A binder for this BON domain-containing protein faces a mixed surface. It must cover aromatic and aliphatic side chains on a helix and the adjacent strand, while accommodating the arginines, glutamines and backbone groups around them, which give up water reluctantly unless offered another polar partner.

Target sequence: MTTAAMVGAAAALVAAGCTMGAQTMEQALAFQRWRRCNTFATITLQRIDLDGRVIVTGGETEQGRFLECMATEAREQQRSKPDLVVPAPVVNPLPR

Starting design, a helical minibinder of 63 residues: SIEEILRANEEGTASPEEIAQGILEEVEKVKDPDSRRFLRQFLEDARGNKNAYSIILKLLLEQ

The predicted pose of the binder on its target:
Amino acid sequence: MTTAAMVGAAAALVAAGCTMGAQTMEQALAFQRWRRCNTFATITLQRIDLDGRVIVTGGETEQGRFLECMATEAREQQRSKPDLVVPAPVVNPLPR
Amino acid sequence: SIEEILRANEEGTASPEEIAQGILEEVEKVKDPDSRRFLRQFLEDARGNKNAYSIILKLLLEQ
Repeated sequence: MTTAAMVGAAAALVAAGCTMGAQTMEQALAFQRWRRCNTFATITLQRIDLDGRVIVTGGETEQGRFLECMATEAREQQRSKPDLVVPAPVVNPLPR
Repeated sequence: SIEEILRANEEGTASPEEIAQGILEEVEKVKDPDSRRFLRQFLEDARGNKNAYSIILKLLLEQ
């Protein structure tokens, strides 16, 4: 009974993601980031890819602040999960 | 009651279909349309997977 106390909920979720379709965990973490940054009227979620890449449509006015929010949330998650790879979000322009 | 559904899923006292229906009812209460759409798709992709249902329920609790 050596190191069982060292396994955190975050580590268990990552392992379960691998056995349940590894993409589920990456998308769940990306959804958490997006939800916390979902405060900009012109930014609309288009999709979250299987690797956790967040694709939004948005106007130029708010995209800088949105991207900065997403980067901040990614750094917070990486403090808890140092091995987490976070793909950069994509902001598609509004149609002309 | 998201906590009740989570406990039932973890203890195995409800069928996968019952868990999925409970999750869907909670997802339909989500006010943000983009969040609701994502969570519906995530639930559909989870299809019978007990651990995936647990992940969705934990996302719902953080609302």

All structures and changes in binding described here are computed, and none has been checked by experiment.

At the start, binder S35, F38, L39 and L59 surround target F31, while binder D34 and R37 hydrogen-bond to the backbone of target L45. Each mutant is made from the current lead, initially this design, and mutations always refer to the binder.

The first mutant, A52->M + I55->V, alters helix 4, where A52 grazes target M20 and I55 rests against target L13 and M25. Against the current lead, it likely ties on binding. M52 only brushes target T24, and V55 keeps target M25 but loses L13, suggesting some latitude at this edge. Neither mutation is kept.

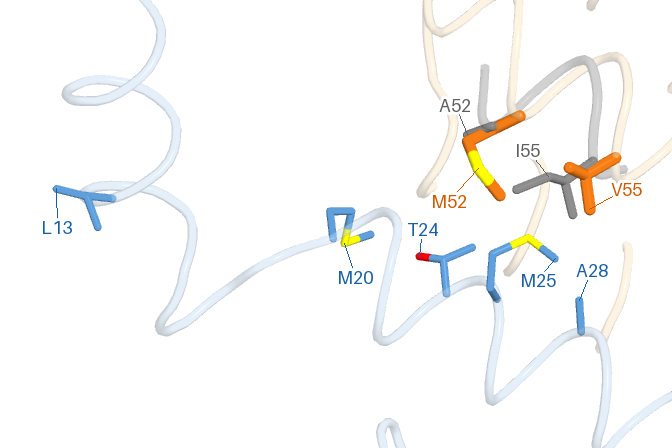
A52->M + I55->V near target L13, M20, T24 and M25, with old side chains gray, new ones orange and target residues blue. These views use one predicted model apiece and draw its polar contacts as dashes; only those that persist from model to model count as bonds in the text.

In L39->I + A52->I, the helix 3 leucine that meets target F31 changes along with the alanine beside target M20. Per the model, the pair probably lowers affinity sharply. No reliable bound arrangement emerges. Isoleucine branches close to the backbone and may fit these helices poorly, though either mutation could be responsible.

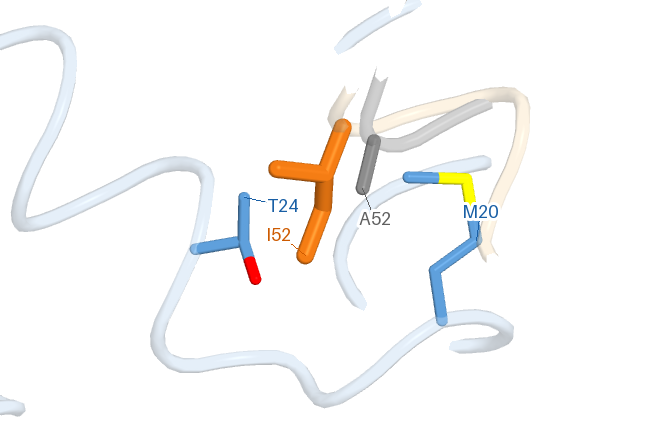
A52->I, overlaid on the lead's pose, near target M20 and T24.

S35->A + L59->I changes two neighbors of target F31. L59, in helix 4, also contacts target A28 and Q32, and its backbone hydrogen-bonds to target R35. The mutant is expected to weaken the complex greatly. Its placement is uncertain, but the shape of leucine may matter at position 59.

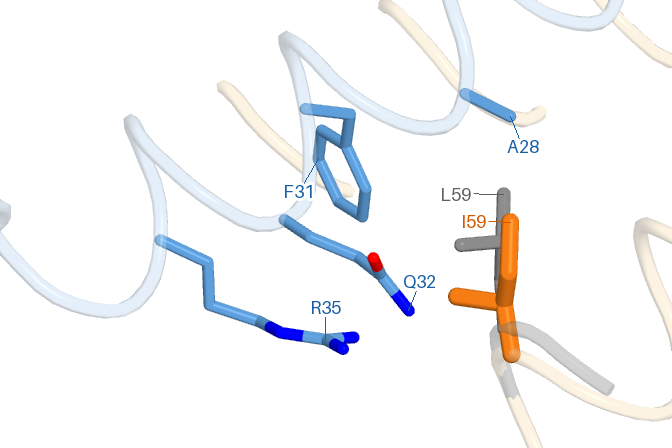
L59->I, overlaid on the lead's pose, near target A28, F31, Q32 and R35.

L39->I + E62->Q replaces a contact with target F31 and the helix 4 glutamate that hydrogen-bonds to target Q32 and pairs with target R35. It likely loses heavily to the current lead on binding. The model cannot dock it convincingly. Glutamine cannot form a salt bridge, although L39->I might account for the loss alone.

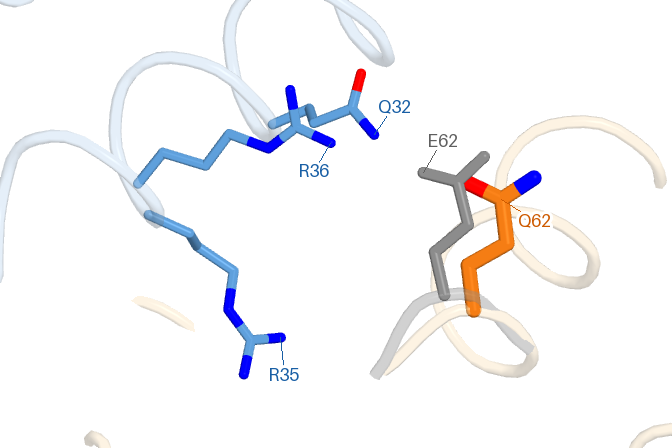
E62->Q beside target Q32, R35 and R36.

N49->A + E62->K shortens a loop residue lying against target M20 and reverses the charge facing target R35. The model suggests much lower affinity. A49 has no lasting contact and K62 only skims target Q32 and R35, consistent with repulsion between lysine and arginine.

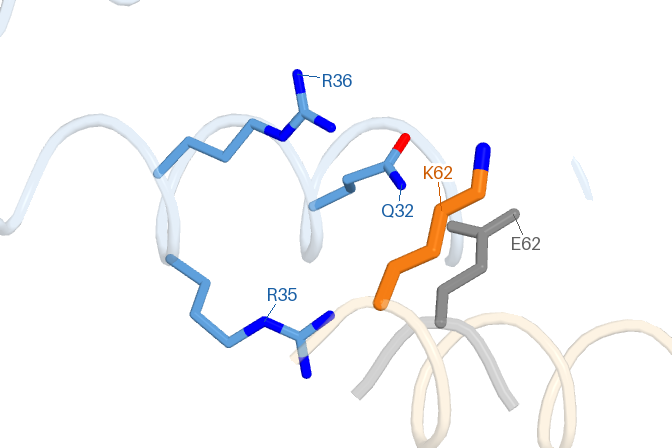
E62->K beside target Q32, R35 and R36.

In F42->M + S54->F, the original helix 3 phenylalanine lies on target T24 and A28, while the helix 4 serine has no regular partner. A far weaker complex is expected, and its geometry is unresolved. Either removing the ring at 42 or adding one at 54 could disturb the fit.

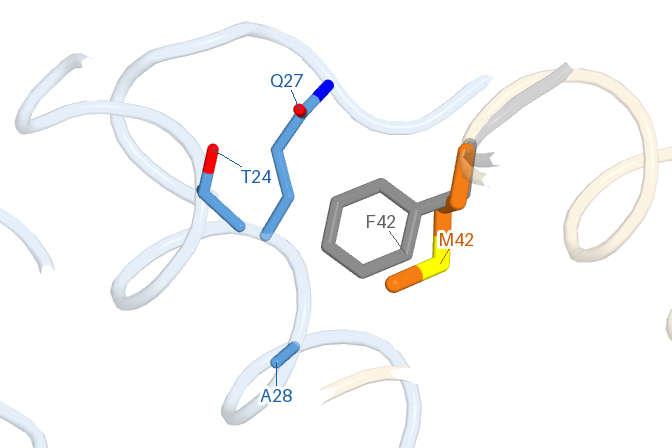
F42->M, overlaid on the lead's pose, near target T24, Q27 and A28.

D32->W + N49->L makes two loop positions hydrophobic: D32 hydrogen-bonds to target N38, and N49 touches target M20. Against the current lead, it likely loses by a wide margin. No dependable pose results, and these loops may be better served by small polar side chains.

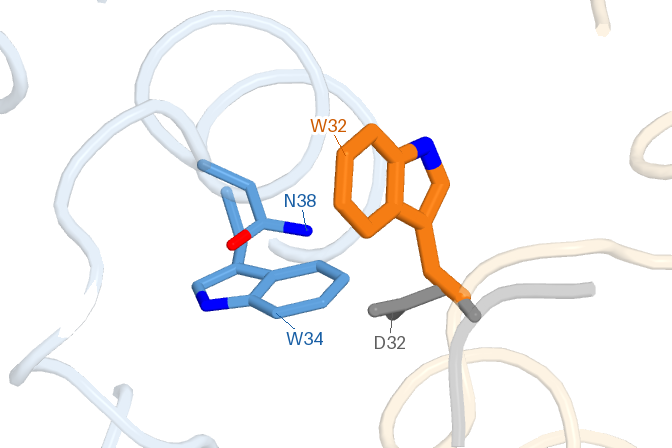
D32->W beside target W34 and N38.

N49->S + K58->A trims the asparagine on target M20 and a helix 4 lysine that just reaches target L13. Per the model, affinity probably falls. Neither replacement holds a target contact, so these peripheral touches may together be worth something.

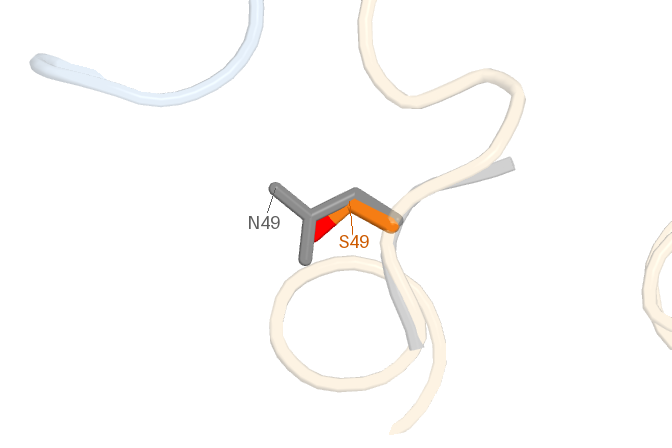
N49->S, with the old binder overlaid on the new pose and no target residue near enough to draw.

D45->N + E62->D neutralizes a helix 3 aspartate with no steady partner and shortens the acid facing target Q32 and R35. The pair is expected to strengthen the complex, and it becomes the current lead. N45 grazes target M20, while D62 keeps the salt bridge but releases target Q32. Binder F42 leaves target A28 and now lies on T24 and Q27. These contacts do not readily explain the gain.

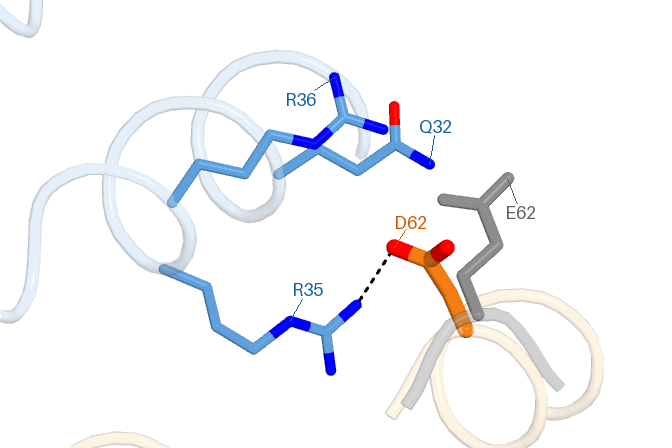
E62->D beside target Q32, R35 and R36.

L59->F + Q63->R enlarges the leucine set among target A28, F31 and Q32 and charges the terminal residue resting on target R35. It likely binds far less well than the current lead. With no trustworthy pose to inspect, crowding at 59 and repulsion between arginines are both plausible causes.

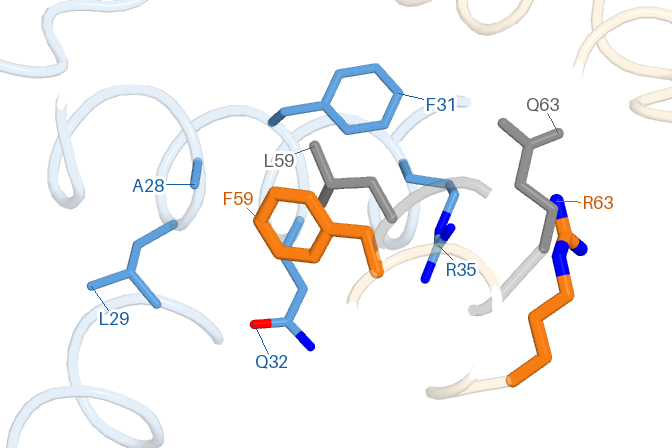
L59->F + Q63->R near target A28, F31, Q32 and R35.

F42->V + L59->F removes the ring on target T24 and Q27 and again replaces the leucine beside target F31. Modelled affinity drops steeply, and no clear binding mode appears. Valine may leave a gap while phenylalanine overfills its site.

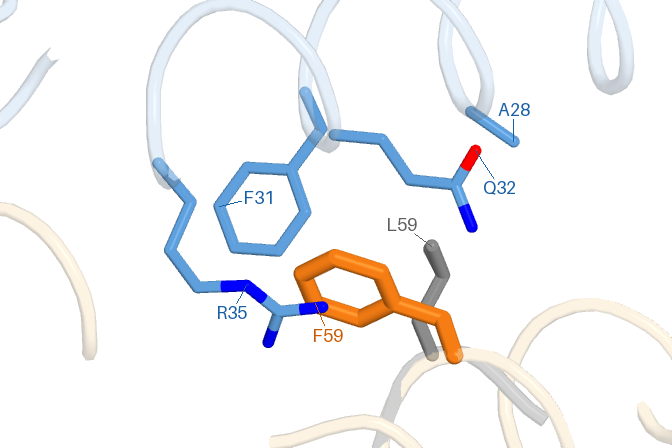
L59->F, overlaid on the lead's pose, near target A28, F31 and Q32.

D32->W + S35->L adds bulk where aspartate bonds to target N38 and the helix 3 serine meets target F31. It is expected to weaken the complex severely. The contacts cannot be assigned, but a lost hydrogen bond or crowding against the target helix would fit the result.

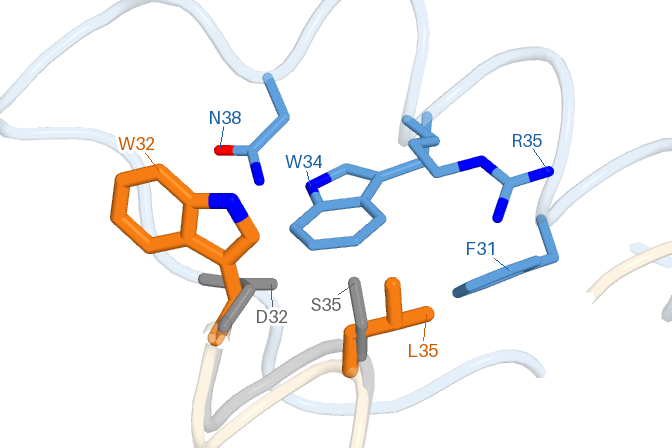
D32->W + S35->L, overlaid on the lead's pose, near target F31, W34 and N38.

P16->L + S35->A changes a helix 2 proline outside the interface and the serine on target F31. It likely ties with the current lead and is not carried forward. A35 touches target F31 and W34. Target R35 gains a hydrogen bond from binder Q63 but loses its bonds to binder L59 and D62. Alanine thus seems tolerable, which points to L59->I as the likelier problem in the earlier pairing.

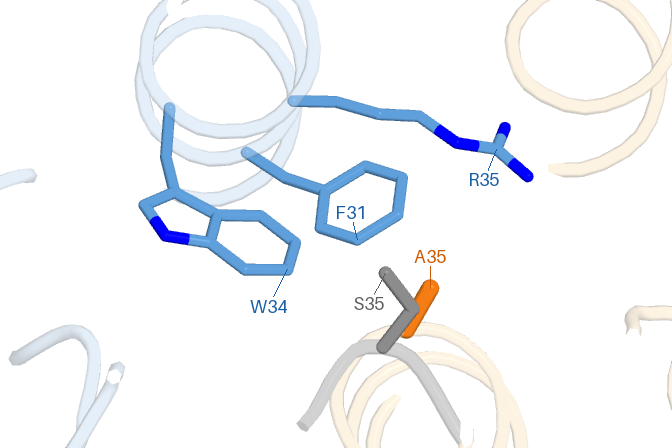
S35->A beside target F31, W34 and R35.

F42->Q + N49->S replaces the ring on target T24 and Q27 and an asparagine that now only grazes target M20. Per the model, it probably lowers affinity greatly. The binder finds no settled position, perhaps because flexible glutamine cannot supply a broad packing face.

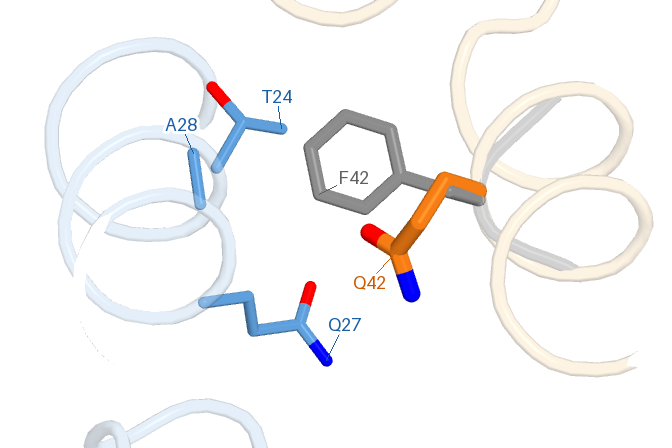
F42->Q, overlaid on the lead's pose, near target T24, Q27 and A28.

F38->H + F42->Q combines that glutamine with a change to the helix 3 phenylalanine spanning target Q27, F31 and I48. A much weaker complex is expected, with no credible pose. Making both positions more polar probably erodes the hydrophobic center, though their shares cannot be separated.

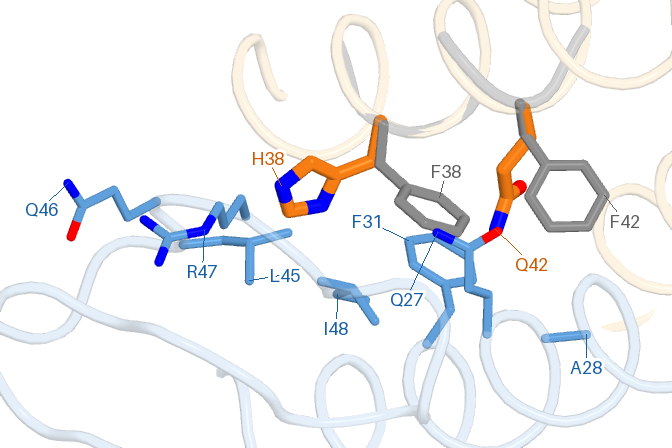
F38->H + F42->Q, overlaid on the lead's pose, near target Q27, A28, F31 and I48.

L39->R + N45->H alters the leucine against target F31 and the asparagine brushing target M20. It likely falls far behind the current lead on binding. The pose is undetermined, but burying a charge beside target F31 and near target R35 could be costly.

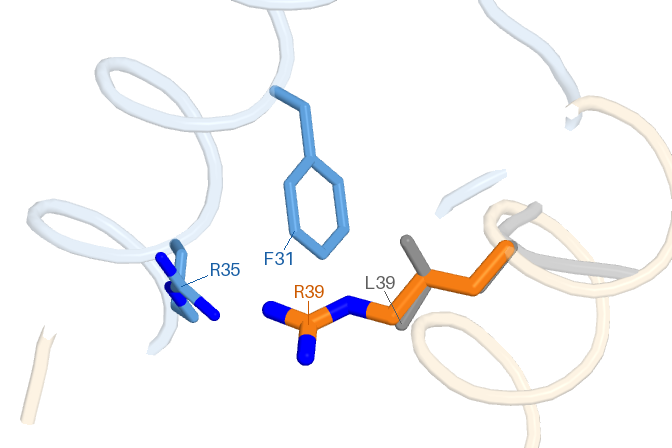
L39->R, overlaid on the lead's pose, near target F31 and R35.

K29->R + F42->Y exchanges a helix 2 lysine that lacks a target partner and adds a hydroxyl to the ring on target T24 and Q27. Per the model, it probably boosts affinity greatly, and it becomes the current lead. Y42 lies against target Q23, Q27 and A28 and hydrogen-bonds to the backbone of target T24. Binder N45 now contacts target A22 and bonds to its backbone, and binder A52 meets target Q23. Since R29 makes no steady contact, tyrosine is the likelier source of the gain, although it is not tested alone.

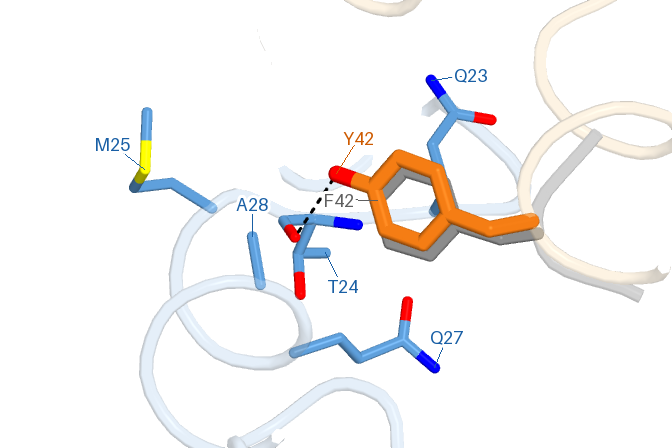
F42->Y among target Q23, T24, Q27 and A28.

D32->E + Y42->E lengthens the acid bonded to target N38 and replaces the tyrosine anchored on target T24. It is expected to weaken the complex drastically, and no well-defined arrangement remains. Glutamate at 42 offers neither a ring nor a hydrogen-bond donor, which may explain much of the loss.

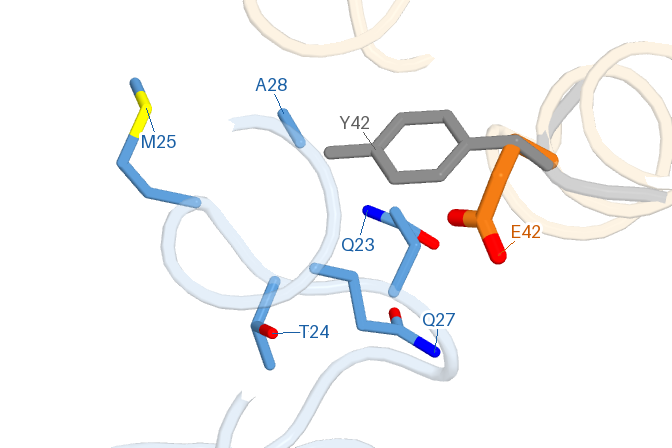
Y42->E, overlaid on the lead's pose, near target Q23, T24, Q27 and A28.

A46->S + L59->H changes a helix 3 alanine skimming target Q23 and the leucine among target A28, F31 and Q32. Against the current lead, it likely loses heavily. The model cannot place it securely, possibly because a flat, polar imidazole fills the leucine's site poorly.

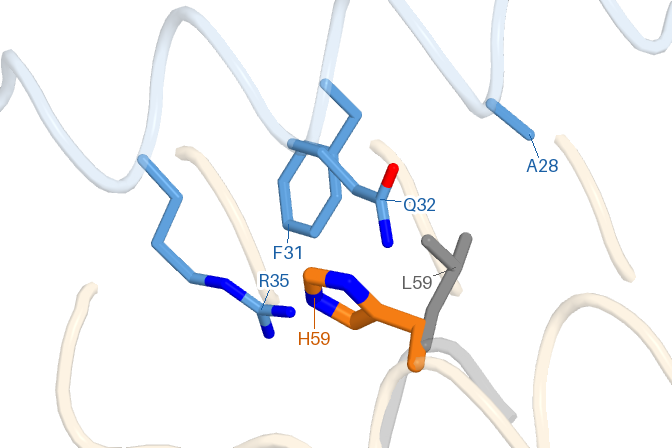
L59->H, overlaid on the lead's pose, near target A28, F31, Q32 and R35.

The best design overall carries K29->R + F42->Y + D45->N + E62->D. It is predicted to bind far better than the start, and its interface is modelled with confidence.

Final sequence: SIEEILRANEEGTASPEEIAQGILEEVERVKDPDSRRFLRQYLENARGNKNAYSIILKLLLDQ

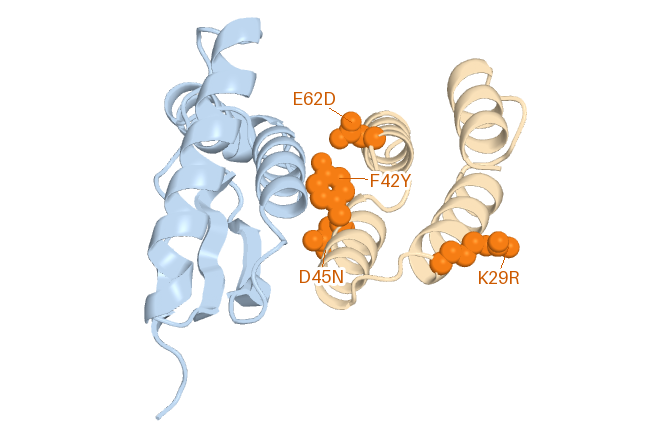
The final complex, with the target pale blue, the binder pale orange and the mutated side chains as orange spheres.

The predictions favor a binder that encloses target F31 with phenylalanine at 38, leucines at 39 and 59, and a small serine or alanine at 35. At 42 they favor tyrosine, which combines aromatic packing with a hydrogen bond to the target backbone. Polar residues secure the rim: binder D32 bonds to target N38, binder D34 and R37 to the backbone of target L45, and binder N45 to that of target A22. An acid suits position 62, where the final aspartate reaches target Q32, R35 and R36.

The changes to avoid, inferred from paired mutations, are losing the ring at 42, reshaping either leucine, making the hydrophobic center polar, enlarging 32 or 35, and removing or reversing the charge at 62. Every mutant that replaces binder N49 is also predicted to bind less well, so that asparagine is best retained.